The binder covers a largely nonpolar patch on its target, the cellobiose-specific IIB component of a phosphotransferase system from Thermoactinomycetaceae. Helices and loops both contribute to this surface, which has polar and charged side chains along one side.

Target sequence: MSKPIRLLILCSMGMTSGILCKKVTDAAVHRRIQLVAEASGVAHFRFKAKEADAVLLEPQVRHLIKELGPIAIQHHIPLEPIDPVAFATMNGEKVLNQVLSMLRRHAAEQWDS

Starting binder, an 81-residue minibinder: MLNELLEEMLSQIARLYYMLDNGIDDKKEKKRIKKRFEKLFKEFEKEYKKETKKPFTPEHHHQGLTGINAKISYDAFFKYN

In silico complex, binder last:
Amino acid sequence: MSKPIRLLILCSMGMTSGILCKKVTDAAVHRRIQLVAEASGVAHFRFKAKEADAVLLEPQVRHLIKELGPIAIQHHIPLEPIDPVAFATMNGEKVLNQVLSMLRRHAAEQWDS
Amino acid sequence: MLNELLEEMLSQIARLYYMLDNGIDDKKEKKRIKKRFEKLFKEFEKEYKKETKKPFTPEHHHQGLTGINAKISYDAFFKYN
């Protein structure tokens, strides 16, 4: 088995973040992509981010991007705010597409020296 | 009716965050969207209660969950921007 994509969703610890993780995982399963999704509060970011392949910020914590972005860059981990419509509709396919796009762009940046 | 209200609410959210993502600071448009969204959300709450006879819950009622999450995104925008 290949190593799964590790997605970290930063949230304000609402109940809906677990639902979003499941929706993204279900979309990945449908597309035969190995992915694990975890929701976490911001306090755990430094600890959990180093094991993640991509980080998404929910709207409630999006304002922290100036604080968290440099840390993500230091660890070579792509970090973006989640698409707000995909968040609202719990659209796992659209979120998965965002994650894959982040990883594609990040990989391209790693090879451009 | 609920779907139409949700689509309108989501359209307003998309417009707010499009402006934020592109550095567009249009105070008139933000004020217009704020008034529109607040009206839509009040109508959504009323229609949701009428159709479901239940308060908003995040679990098995997709339309309720979408409405809650749209409101979360709306509130976050105006709190920090």

The binder's first helix lies against target Arg62, Pro84 and Thr89, while its third runs from target Ile19 and Met90 past Phe87 and Ala88 to Pro59, Gln60 and His63. None of these binders has been made or tested; structures and binding effects alike are computed. Every change is in the binder, and each mutant is built from and compared with the reference, the best design so far.

## Mutant 1: H62R+L65I

Binder His62 grazes target Thr89 and Met90, and Leu65 rests on target Ile19 and Met90. What is the predicted effect on binding?

None. Binder Arg62 finds no steady partner, Ile65 keeps only Met90, and binder Ile72 loses target Phe87. These contacts appear dispensable here, and the starting design remains the reference.

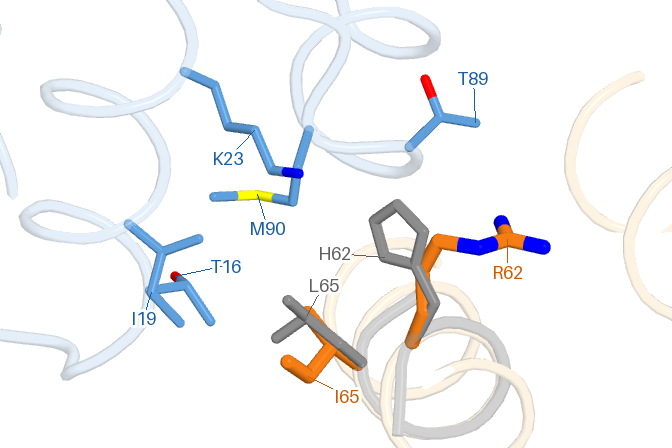
L65I and H62R near target Ile19, Thr89 and Met90, with old side chains gray, new ones orange and target residues blue. These views use one predicted model apiece and draw its polar contacts as dashes; the text follows the consensus of the predictions, so the two can differ.

## Mutant 2: L65M

Leu65, in the third helix, touches target Ile19 and Met90. Is L65M a predicted gain in affinity?

No, it is about unchanged, so leucine stays. Methionine touches only Met90, suggesting that a similarly sized nonpolar side chain suffices.

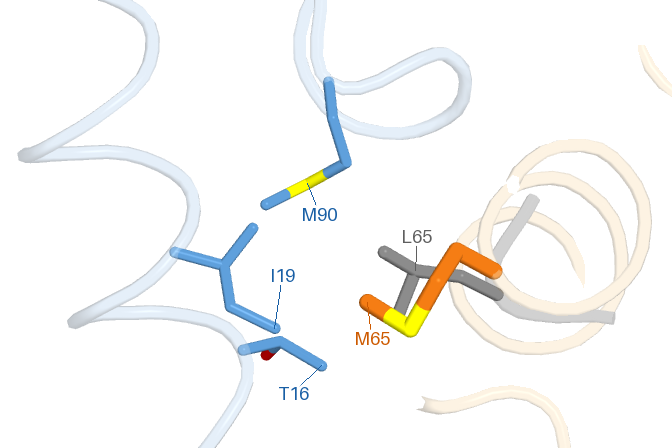
L65M with target Thr16, Ile19 and Met90.

## Mutant 3: Y17R+Y80K

Tyr17 lies against target Arg62 and Pro84, and Tyr80 against target His63. What effect is expected?

Weaker binding, so both tyrosines stay. Arg17 keeps Pro84 and forms a salt bridge with target Asp83, but Lys80 has no steady contact. Binder Leu20 and Asp21 also lose target Arg62, which may outweigh the new contacts.

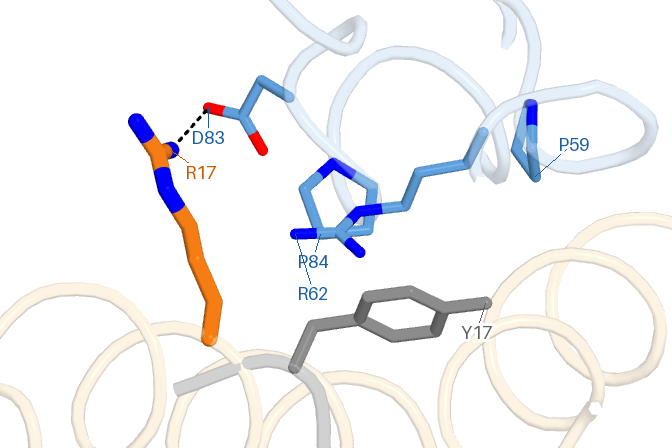
Y17R with target Pro59, Arg62, Asp83 and Pro84.

## Mutant 4: T66I

Thr66, in the third helix, sits against target Thr89. Is T66I expected to increase affinity?

Yes, and this mutant becomes the reference. Isoleucine touches the same residue, probably offering its methyl group a better nonpolar partner. The gain comes even though binder Asn69 and Ile72 each lose a contact with target Phe87.

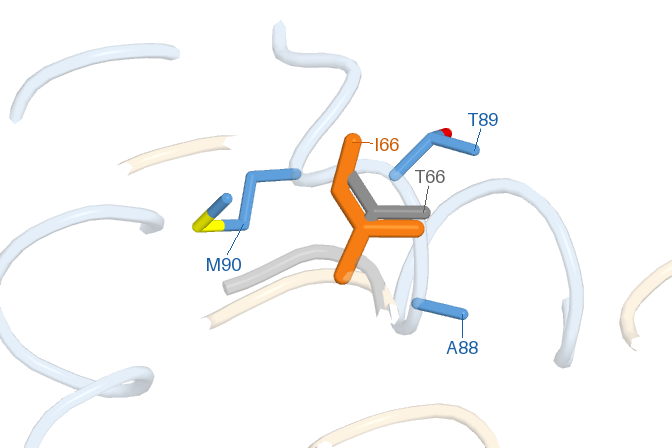
T66I with target Ala88, Thr89 and Met90.

## Mutant 5: L10F+I72N

Leu10 touches target Thr89, and Ile72 touches target Gln60. Is it true that these changes would impair predicted recognition?

True, severely, and both are dropped. No reliable bound arrangement emerges. Crowding at position 10 or lost nonpolar surface at 72 could be responsible.

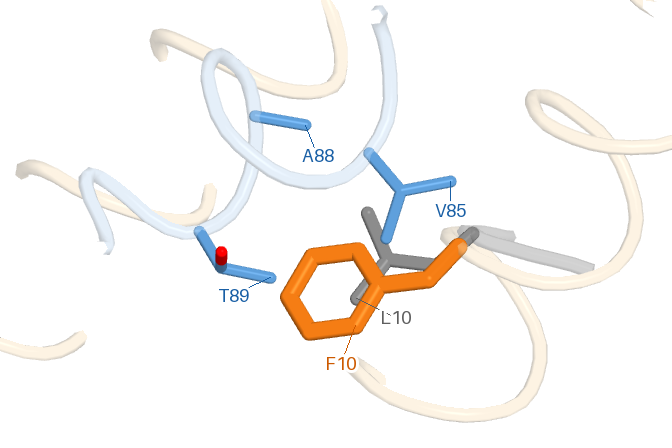
L10F with target Val85, Ala88 and Thr89.

## Mutant 6: L10Y

Leu10 meets target Thr89 from the first helix. Is L10Y predicted to at least match the reference?

No, it falls far short. Tyrosine still touches Thr89, but the third helix's contacts shift: Leu65 trades target Met90 for Ile19, and Asn69 moves its backbone hydrogen bond from target Ala88 to Phe87. An aromatic ring may be too bulky here.

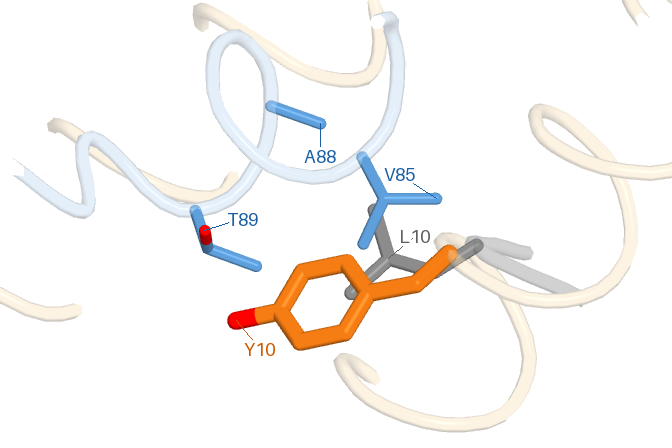
L10Y with target Val85, Ala88 and Thr89.

## Mutant 7: A76T

Ala76 rests on target Pro59. What is the predicted consequence of A76T?

A steep decline, so alanine stays. Threonine also touches Pro59, and the contacts do not explain the loss. Branching next to the backbone may suit this helical position poorly.

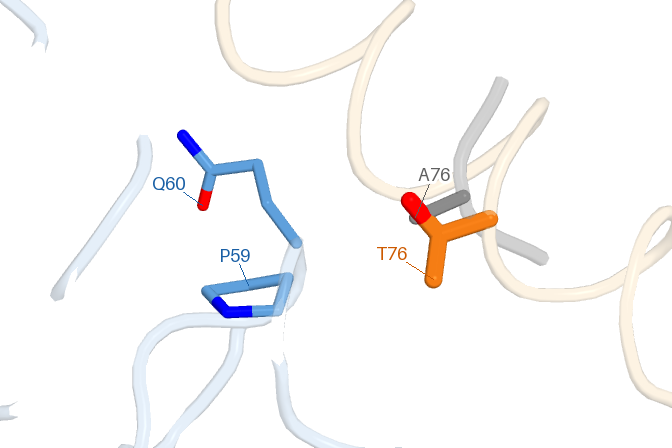
A76T with target Pro59 and Gln60.

## Mutant 8: N69Y

In the reference, Asn69 nestles among target Thr16, Phe87 and Ala88, hydrogen bonding to Thr16 and the Ala88 backbone. Is N69Y a predicted gain in affinity?

No, affinity drops sharply, and asparagine is kept. Tyrosine touches target Thr16, Ala88 and Met90 but makes neither hydrogen bond. The site probably needs a compact polar group.

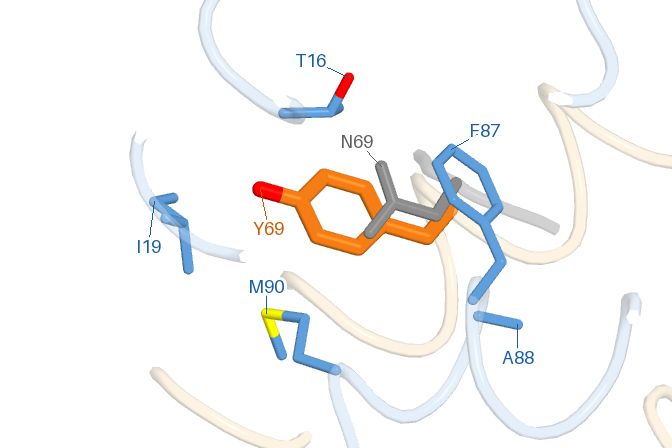
N69Y with target Thr16, Phe87, Ala88 and Met90.

## Mutant 9: F56L

Phe56, in a binder loop, has no lasting contact with the target. What should we expect from F56L?

Diminished binding, so it is set aside. Leucine makes no steady contact either, but binder Asn69 swaps its hydrogen bond to target Thr16 for one to the Phe87 backbone. The effect is presumably indirect, perhaps through the binder's own packing.

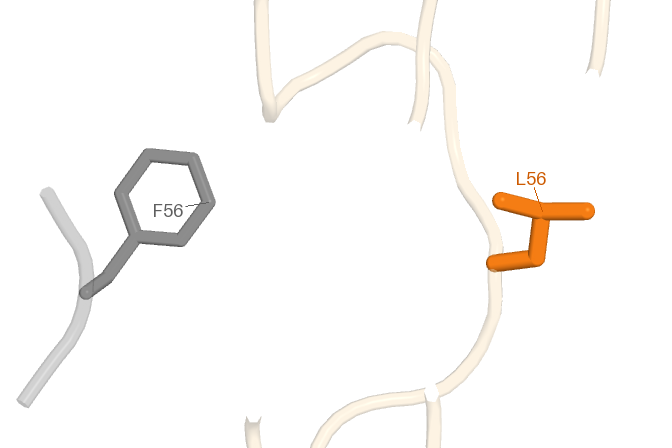
F56L, with the old binder laid onto the new pose and no target residue near enough to draw.

## Mutant 10: L10F+L20P

In the first helix, Leu10 contacts target Thr89 and Leu20 contacts target Arg62. Is an increase in affinity expected?

No, a large decrease, and the reference stands. The mutant has no convincing bound position. Proline tends to disrupt helices and a ring at 10 is already suspect, so either could be the cause.

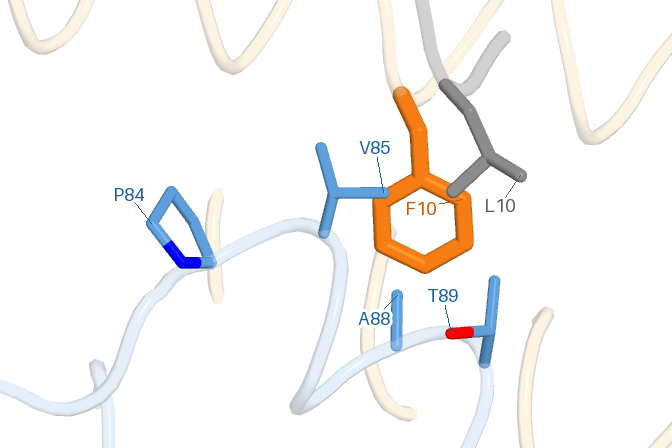
L10F laid onto the earlier design's pose, with target Pro84, Val85, Ala88 and Thr89.

## Mutant 11: L65V

Leu65 now lies against target Met15 and Met90. Would L65V impair predicted recognition?

It would, so leucine remains. Valine keeps only Met90. So did the tolerated isoleucine and methionine, which suggests that valine is simply too small.

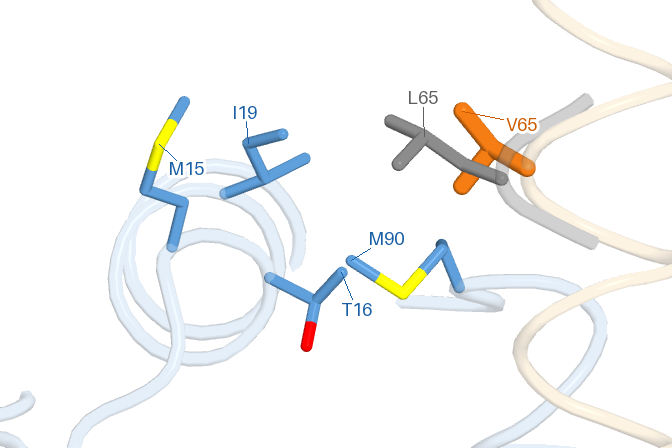
L65V with target Met15, Ile19 and Met90.

## Mutant 12: S73L

Ser73, in the third helix, touches target Pro59. Does S73L clear the bar set by the reference?

Yes, it is predicted to surpass it and is carried forward. Leucine reaches target Pro59, Pro84, Phe87 and Ala88, probably filling a nonpolar hollow that serine left open. Binder Asn69 gives up target Thr16 and regains its hydrogen bond to the Phe87 backbone.

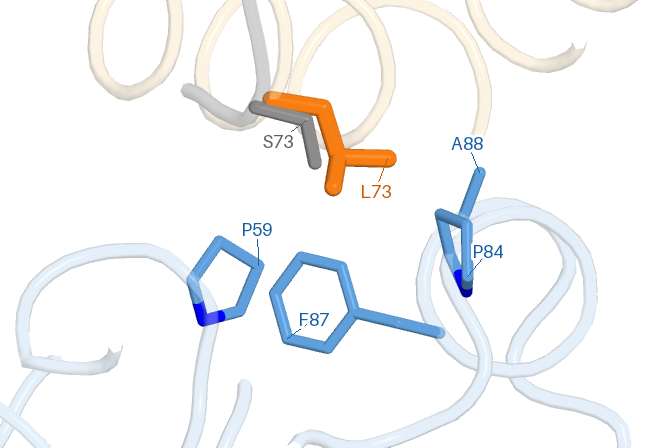
S73L with target Pro59, Pro84, Phe87 and Ala88.

## Mutant 13: A76I+Y80N

Ala76 contacts target Pro59, and Tyr80 contacts target His63. What is the predicted result?

Decline; neither change is kept. Ile76 reaches Pro59 and Gln60, but binder Ile72 loses target Gln60 and Phe87, and Asn80 has no steady partner. A displaced neighbour or the missing ring could account for it.

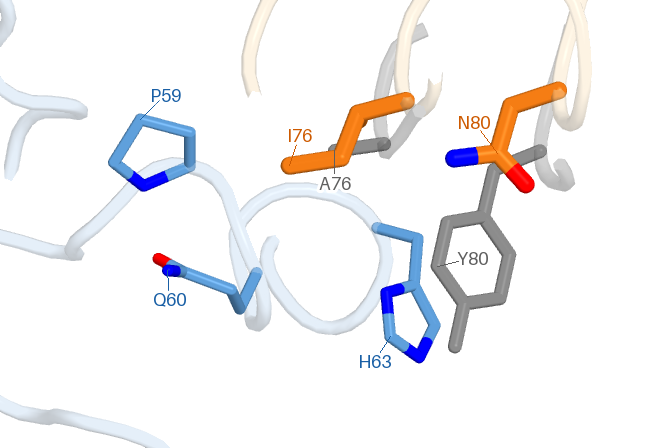
A76I and Y80N with target Pro59, Gln60 and His63.

## Mutant 14: I66E

Ile66 leans on target Thr89. Is I66E a predicted gain in affinity?

No, it is a large loss, and isoleucine stays. Glutamate makes no steady contact. Isoleucine, threonine and glutamate fare in that order, consistent with a preference for nonpolar surface here.

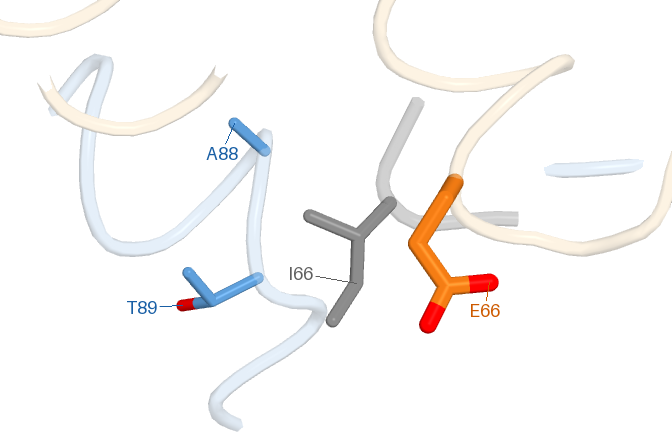
I66E with target Ala88 and Thr89.

## Mutant 15: H61F+A70L

His61 has no steady target contact, and Ala70 only brushes target Ala88. What is the expected effect?

Enhanced binding, and both changes join the reference. Leu70 settles against Ala88 and binder Leu10 gains target Val85, while Phe61 still has no steady contact. Added nonpolar packing is a plausible reason, though neither change is tested alone.

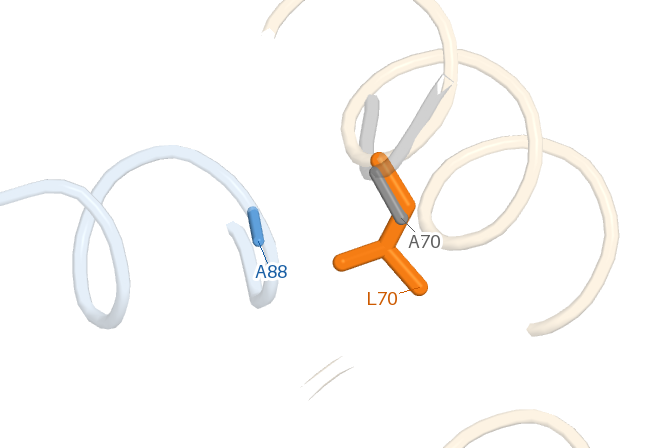
A70L with target Ala88.

## Mutant 16: L20E+N69L

Leu20 lies along target Arg62, and Asn69 hydrogen bonds to the backbone of target Phe87 and Ala88. Is affinity expected to increase?

No, it is expected to fall steeply, and the pair is dropped. No dependable complex is modelled. Leucine's side chain cannot hydrogen bond and glutamate offers less nonpolar surface, so either change may contribute.

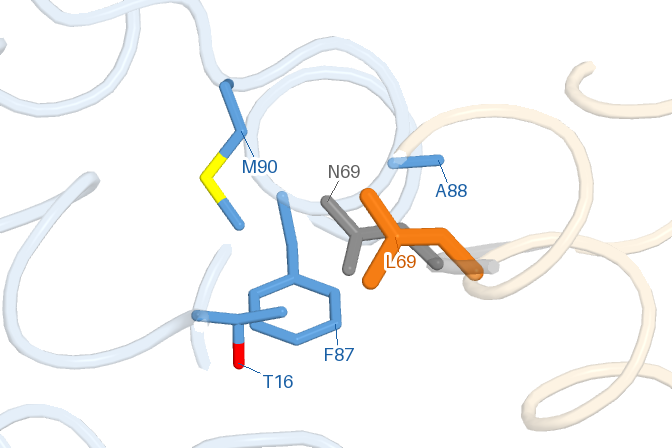
N69L with target Thr16, Phe87, Ala88 and Met90.

## What the target wants

The best design carries H61F+T66I+A70L+S73L. It is predicted to bind far better than the start, with a confidently modelled interface.

Final sequence: MLNELLEEMLSQIARLYYMLDNGIDDKKEKKRIKKRFEKLFKEFEKEYKKETKKPFTPEHFHQGLIGINLKILYDAFFKYN

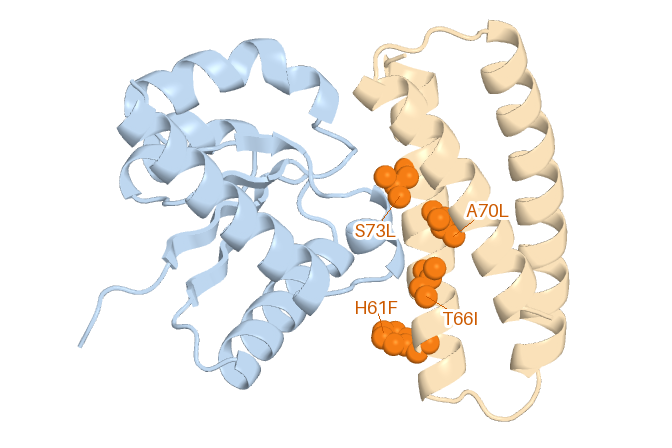
The whole final complex, with the target pale blue, the binder pale orange and side chains that differ from the start as orange spheres.

The predictions favor aliphatic side chains along the binder's third helix: leucine at 73 among target Pro59, Pro84, Phe87 and Ala88, isoleucine at 66 (though its Thr89 contact is not evident in the final model), and leucine or something of similar size at 65. Leu70 on target Ala88 is favored together with Phe61. Amid these, Asn69 supplies hydrogen bonds to the target backbone, and Ala76 suits target Pro59.

In the first helix, they favor keeping Leu10 near target Val85, and Tyr17, Leu20 and the Asp21 salt bridge around target Arg62. The evidence for that group, as for Ile72 on target Gln60 and Tyr80 on target His63, comes only from contacts and paired changes.

The predictions disfavor aromatic rings at binder positions 10 and 69, glutamate at 66, valine at 65, threonine at 76 and, away from the interface, leucine in place of Phe56.